A binder to this site has to cover a largely nonpolar helical surface while accommodating the lysines and exposed polar groups that interrupt it. The target was the Cardiolipin synthase N-terminal domain-containing protein from Corynebacterium, and the binder was a 72-residue minibinder with two helices.

Target sequence: MKCKKCANKTKWEDLSQKQKAGILVFGGVDLVAKLAAWHYLYHLPAEQIRGKKAWWVPITLINGVGSPAFLLFGRK

Starting binder: SRIMRLLKEWMRLIYEVDNLAIEVADRGFAADADPDDEAKARAYRDGMTELLALYGRQVRVQFQLDGAILAQ

Predicted complex (target, then binder):
């Protein structure tokens, strides 16, 4: 009974090393991808962008997928 | 714990940012389809202002979380 509660408490309080690394890597890579996408949105002329900058700016802020979508599909 | 509180807040802000970004993108599509409608253009601009403020909070919490993880 008490070991079961201790195990549950440990599970919630002690993130594994892989979990800690995943949080740092995901957040960092996603932020870098957003900065890269915004760099291109600022510098590329509208003729080099598929669609409109007005849509891509909010879309690139969608976490995890928005900036890769622009970088892969939003440029000519 | 502080890390768990920051992680929950970060995940909540991710969810809120994603939802607002989709809404603002939809406003952008609507404004683009109807360029003479100033109300749609205003809704897009107001949404974008709100979105950028919300994303700023997401990044702030992200750095606080990273700092707490690295201090362990």
């Amino acid at each position: 009974m008490k070991c079961k509660k201790c195990a549950n408490k440990t599970k919630w309080e002690d993130l594994s090393q892989k979990q800690k690394a995943g949080i740092l890597v995901f957040g960092g890579v996603d932020l870098v991808a957003k900065l890269a996408a915004w760099h291109y949105l600022y510098h590329l002329p509208a003729e080099q962008i598929r669609g409109k900058k007005a849509w891509w700016v909010p879309i690139t802020l969608i976490n995890g997928v928005g900036s890769p979508a622009f970088l892969l599909f939003g440029r000519k | 714990s502080r890390i768990m509180r920051l992680l929950k807040e970060w995940m909540r802000l991710i969810y809120e940012v994603d939802n607002l970004a989709i809404e603002v993108a939809d406003r952008g599509f609507a404004a683009d389809a109807d360029p003479d409608d100033e109300a749609k253009a205003r809704a897009y601009r107001d949404g974008m202002t709100e979105l950028l403020a919300l994303y700023g909070r997401q990044v702030r919490v992200q750095f606080q979380l990273d700092g707490a993880i690295l201090a362990q």

All structures and outcomes came from computation rather than experiment. Each step mutated the parent, meaning the best binder so far, and its mutations were carried forward only where stated. Residues belong to the binder unless marked as the target's.

## Step 1

The mutations were L to I at position 7, D to L at 32, M to L at 48 and Q to I at 62. L7 had touched target I23, and M48 target V57 and P58. D32 had formed a salt bridge with target K52, and Q62 a hydrogen bond to the target G27 backbone. The predicted effect on binding was strongly negative. No reliable complex emerged, possibly because both polar links were removed.

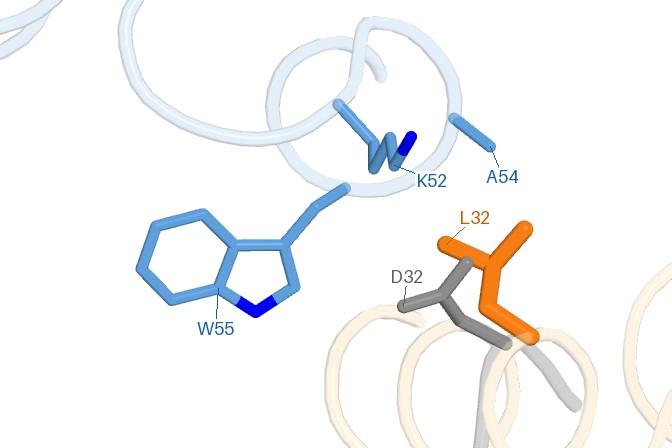
D to L at position 32 (old side chain gray, new orange) beside target K52, A54 and W55 (blue). The close-ups each come from a single predicted structure, whose polar contacts are dashed; the text goes by what most predictions agree on, which may be fewer bonds.

## Step 2

A to S at position 25, D to P at 32 and D to E at 66 changed residues touching target P58 and I59, K52, and L24, respectively. The variant was predicted to bind less readily. Packing persisted, but P32 could not form the salt bridge, a plausible cost alongside proline's strain on the helix.

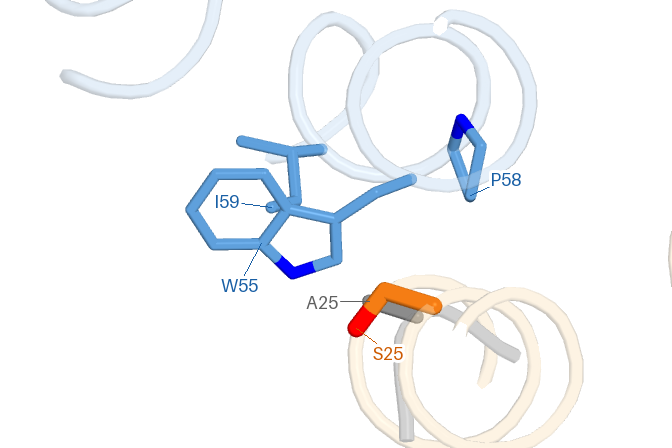
A to S at position 25, with target W55, P58 and I59.

## Step 3

I to Q at position 14, Y to H at 55 and D to F at 66 replaced residues lying against target N63, K34 and L61, and L24, respectively. The modelled interaction was stronger, and this variant became the parent. The Q14 backbone hydrogen-bonded to target N63, and H55 to target K34, while F66 covered target I23, L24 and G27. Both the added bonds and the removal of a charge from a nonpolar patch may have helped.

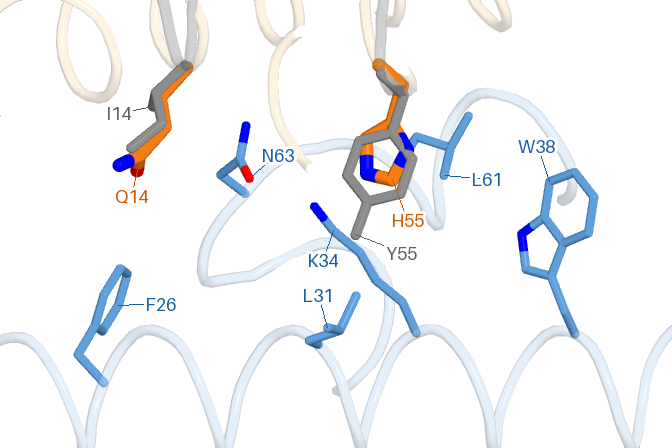
Y to H at position 55 and I to Q at 14, with target K34, W38, L61 and N63.

## Step 4

This step combined L to A at position 7, K to Y at 8, F to Y at 29 and Q to N at 58. L7, F29 and Q58 had contacted target I23, W55 and N63, respectively; K8 had no steady partner. The result was a worse predicted binder. The shorter A7 and N58 probably lacked reach, losing the packing on target I23 and the hydrogen bond to target N63.

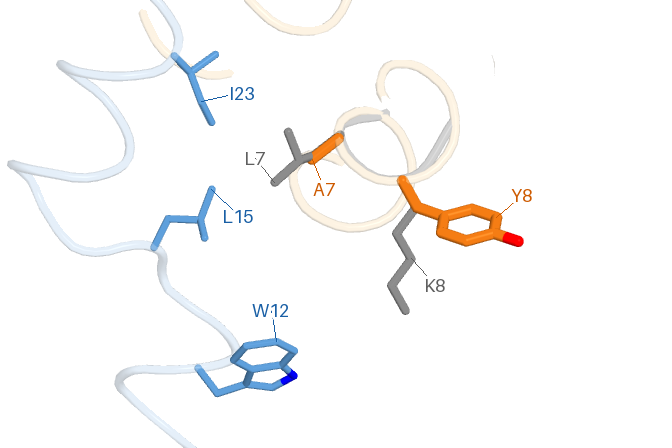
L to A at position 7 and K to Y at 8, with target W12, L15 and I23.

## Step 5

I to A at position 69 accompanied Q to E at 72. I69 had covered target K20, I23 and L24, and Q72 had hydrogen-bonded to that lysine. The pair reduced predicted binding. E72 gained a salt bridge to target K20 and a hydrogen bond to target W12, but these apparently could not offset the smaller nonpolar surface of A69.

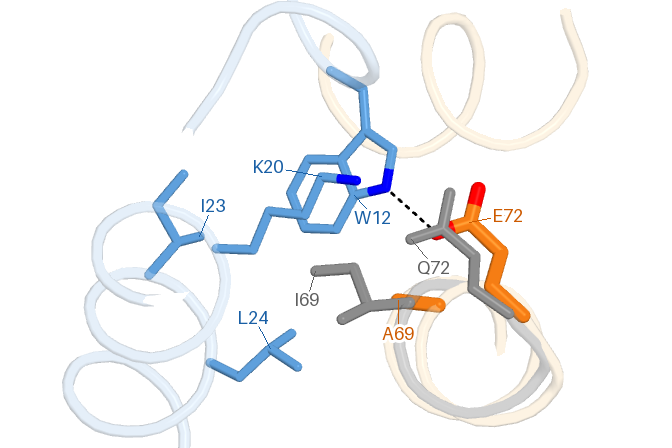
I to A at position 69 and Q to E at 72, with target W12, K20, I23 and L24.

## Step 6

I to P at position 3 and T to I at 49 altered residues without steady target contacts. The computed effect on binding was positive, and both were kept. P3 rested against target W12, while I49 remained unengaged. Proline is often tolerated in a helix's first turn, which may have allowed this contact, though neither mutation was tested alone.

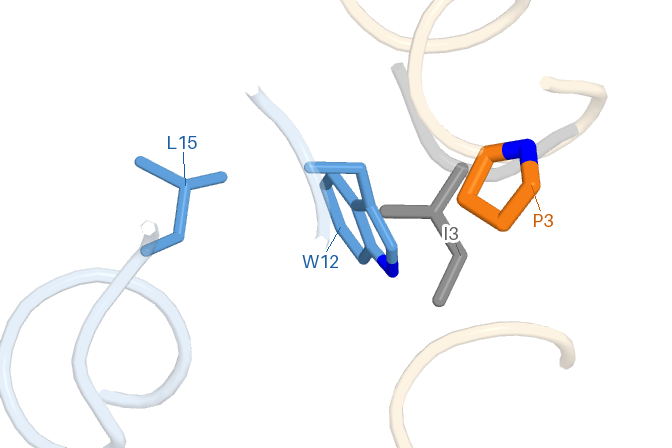
I to P at position 3, with target W12 and L15.

## Step 7

The mutations were K to A at position 8, D to L at 18, A to G at 25 and Y to M at 44. K8 had been free, A25 had touched target P58 and I59, and D18 and Y44 had hydrogen-bonded to target N63 and A54, respectively. The variant was expected to bind far less readily. It could not be placed reliably, perhaps because those bonding groups were gone and glycine loosened the helix.

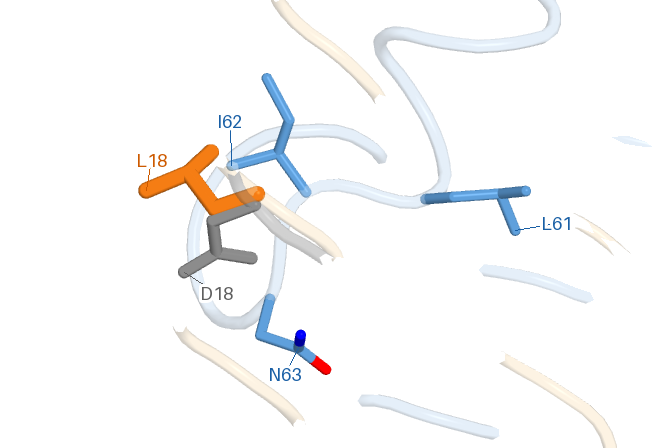
D to L at position 18, overlaid on the parent's pose, with target L61, I62 and N63.

## Step 8

This step introduced S to D at position 1, A to N at 25, G to A at 28 and L to V at 51. S1 had grazed target W12, and G28 target A54; A25 had touched target P58 and I59, and L51 target P58 and L61. The predicted interaction was stronger than the parent's, and all four were retained. N25 kept its packing and hydrogen-bonded to the target W55 backbone, while A28 leaned on that residue. These gains plausibly outweighed V51 losing target P58.

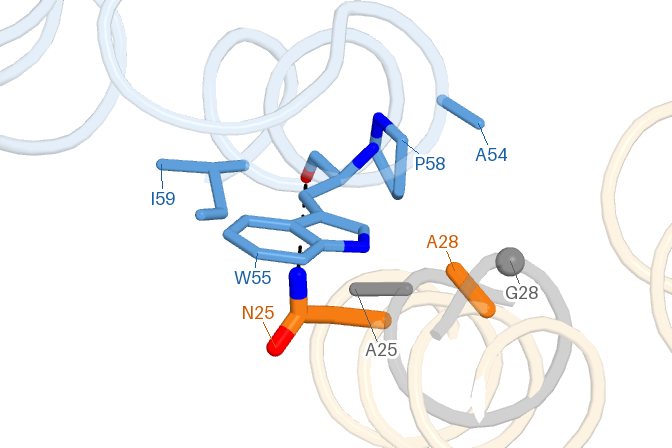
A to N at position 25 and G to A at 28, with target A54, W55, P58 and I59.

## Step 9

D to T at position 18 came with F to L at 66 and I to L at 69. D18 had hydrogen-bonded to target N63, and the others had both covered target I23 and L24. This made for a far worse predicted binder. No dependable arrangement was found, so disruption at either site was only a possible cause.

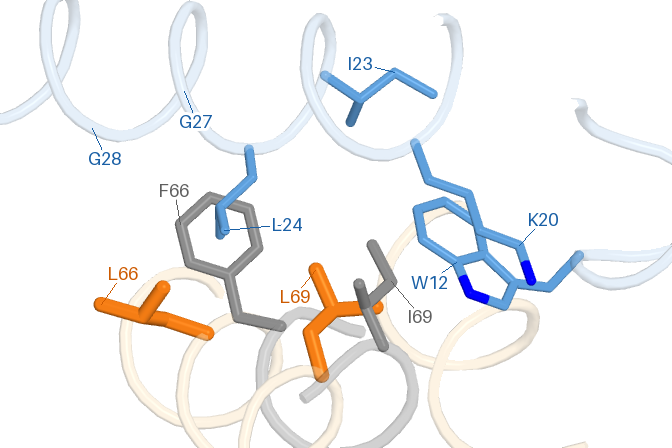
I to L at position 69 and F to L at 66, with target W12, I23, L24 and G27.

## Step 10

The mutations were K to Y at position 8, V to W at 17 and Q to Y at 72. K8 had been free, V17 had touched target L61, and Q72 had hydrogen-bonded to target W12 and K20. Predicted binding fell sharply. The complex was poorly defined; the bulky rings at 17 and 72 may not have fitted.

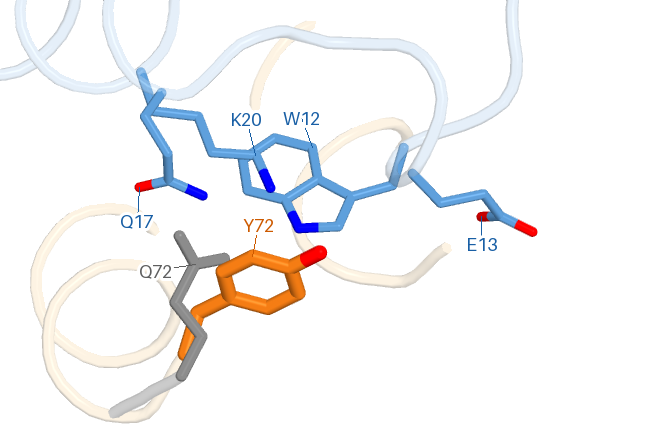
Q to Y at position 72, overlaid on the parent's pose, with target W12, Q17 and K20.

## Step 11

This step combined W to V at position 10, Q to W at 14, A to L at 28 and F to L at 66. W10 and F66 had together covered target I23, L24, F26 and G27; Q14 had met target N63, and A28 target W55. The modelled effect on binding was strongly negative. W14 and L28 broadened their contacts, but V10 disengaged and L66 only grazed target L24, suggesting that the lost aromatic cover mattered more.

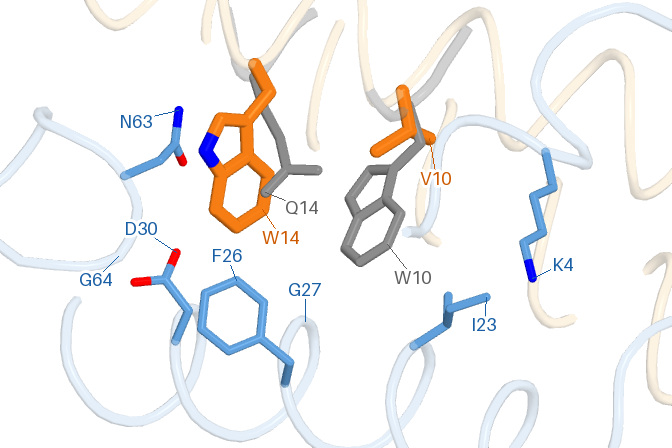
Q to W at position 14 and W to V at 10, with target I23, F26, G27, D30 and N63.

## Step 12

The mutations were K to H at position 8, I to T at 22, Q to R at 58 and L to I at 65. K8 had been free, while I22, Q58 and L65 had contacted target I62, N63, and W12 and I23, respectively. The variant was predicted to bind far less readily. R58 bonded to the target L61 backbone instead and approached target K34, while T22 and I65 nearly lost contact. Charge repulsion and looser packing probably contributed.

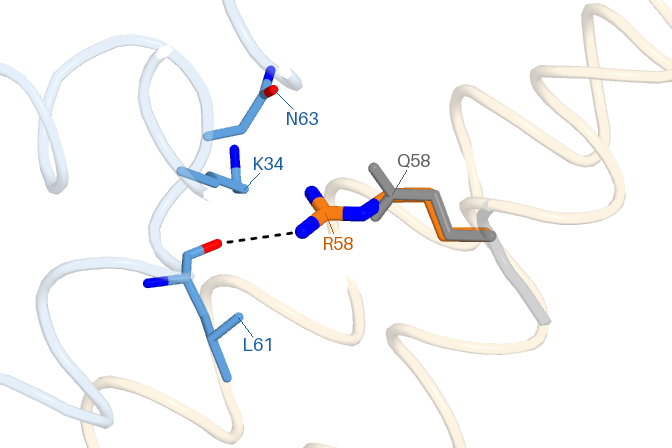
Q to R at position 58, with target K34, L61 and N63.

## Step 13

M to Q at position 48 accompanied Q to F at 62. M48 had rested on target V57 and P58, and Q62 had hydrogen-bonded to the target G27 backbone. The computed interaction was far weaker than the parent's. Q48 moved to target L41 and Y42, and F62 packed more widely but lost the bond, suggesting an unfavorable shift of the binder.

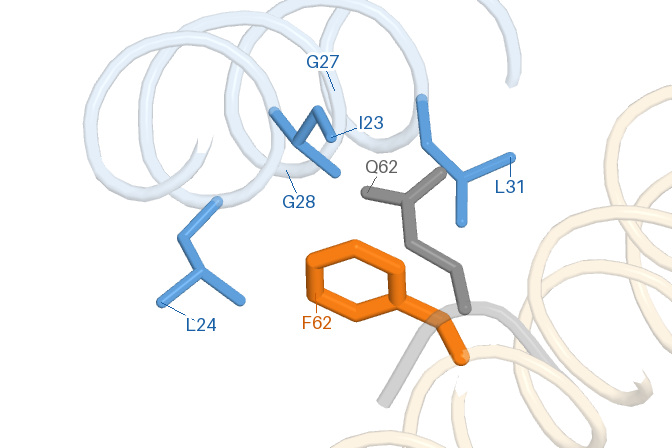
Q to F at position 62, with the parent overlaid on the new pose, beside target L24, G27, G28 and L31.

## Step 14

Q to D at position 14 was paired with A to L at 21. Q14 had engaged target N63, and A21 had skimmed target P58, L61 and I62. The pair made for a much worse predicted binder. D14 bonded to target N63 and L21 packed more fully, but L7 and W10 lost target I23. The larger leucine may have levered the first helix away.

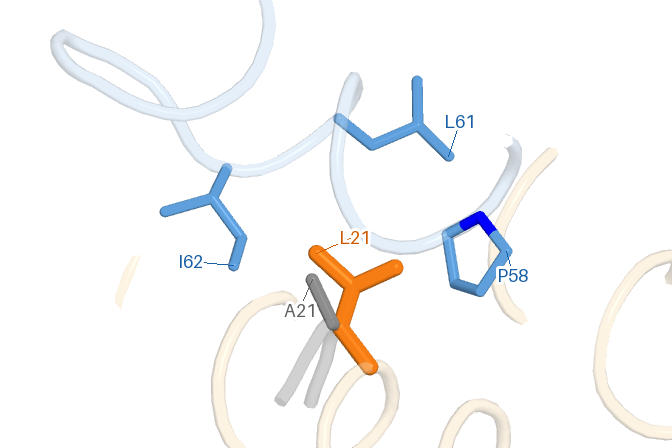
A to L at position 21, with target P58, L61 and I62.

## Step 15

The mutations were M to E at position 4, M to W at 11, and L to I at both 52 and 70. M4 had touched target K11 and W12, M11 had brushed target C3 and A7, and L52 and L70 had met target L61 and L24, respectively. Predicted binding was greatly reduced. None of the replacements held a steady contact, making lost packing the likely reason.

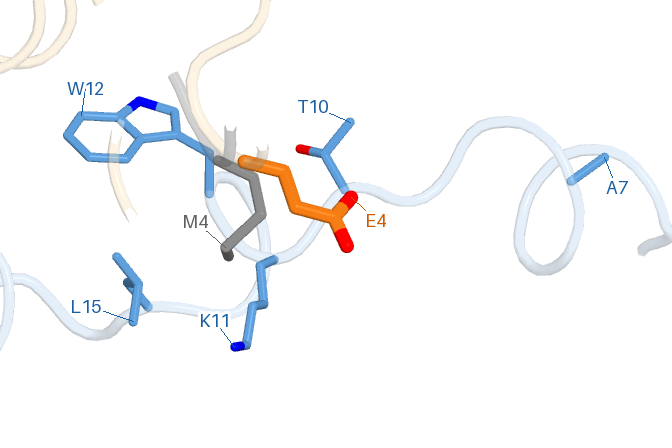
M to E at position 4, with target K11, W12 and L15.

## Step 16

This step introduced M to P at position 11, Q to F at 58, I to P at 69 and Q to E at 72. M11 had brushed target C3 and A7, and I69 had covered target W12, I23 and L24. Q58 had hydrogen-bonded to target N63, and Q72 to target W12 and K20. The expected effect on binding was strongly negative. No credible complex resulted, plausibly because prolines disrupted both helices.

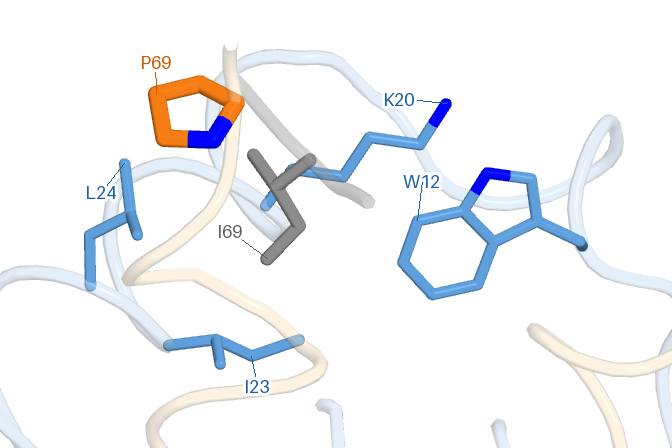
I to P at position 69, overlaid on the parent's pose, with target W12, K20, I23 and L24.

## Step 17

The mutations were F to Y at position 29, Y to W at 44, M to N at 48 and F to E at 63. The original residues had touched target W55, A54, V57 and P58, and L31, respectively. The modelled interaction was far weaker than the parent's. Y29 and W44 preserved their contacts, but N48 scarcely reached the target and E63 disengaged, suggesting that polar groups suited these nonpolar patches poorly.

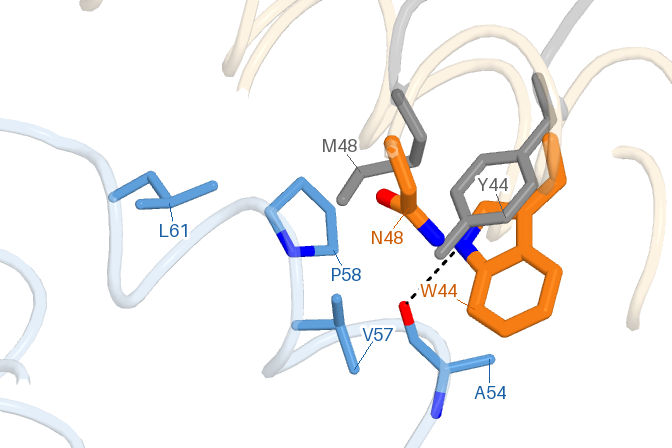
Y to W at position 44 and M to N at 48, with target A54, V57 and P58.

## Final design and target preferences

The best design arose in step 8 and also carried the mutations of steps 3 and 6. Its predicted binding was far better than that of the start, with a confidently modelled interface.

Final binder: DRPMRLLKEWMRLQYEVDNLAIEVNDRAFAADADPDDEAKARAYRDGMIEVLALHGRQVRVQFQLFGAILAQ

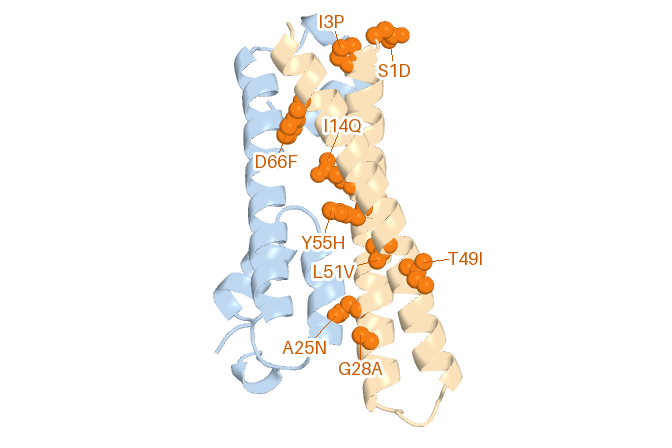
The final complex, with the target pale blue, the binder pale orange and side chains differing from the start as orange spheres.

Because mutations always came in groups, preferences at single positions remain inferences. The predictions favored aromatic W10 and F66 over the target surface around I23 and G27, flanked by nonpolar residues at binder positions 3, 4, 7, 63, 65, 69 and 70. They also favored nonpolar M48 against target V57 and P58, and A28 and F29 against target W55.

The favored polar residues each had a partner: Q14, D18 and Q58 around target N63, H55 at target K34, D32 at target K52, and Q72 at target W12 and K20, with N25, Y44 and Q62 bonding to the target backbone. The predictions argued against shrinking the nonpolar contacts or making them polar, trading side-chain hydrogen bonds for bulk, crowding positions 17 and 21, placing positive charge near target K34, and putting proline beyond a helix's first turn.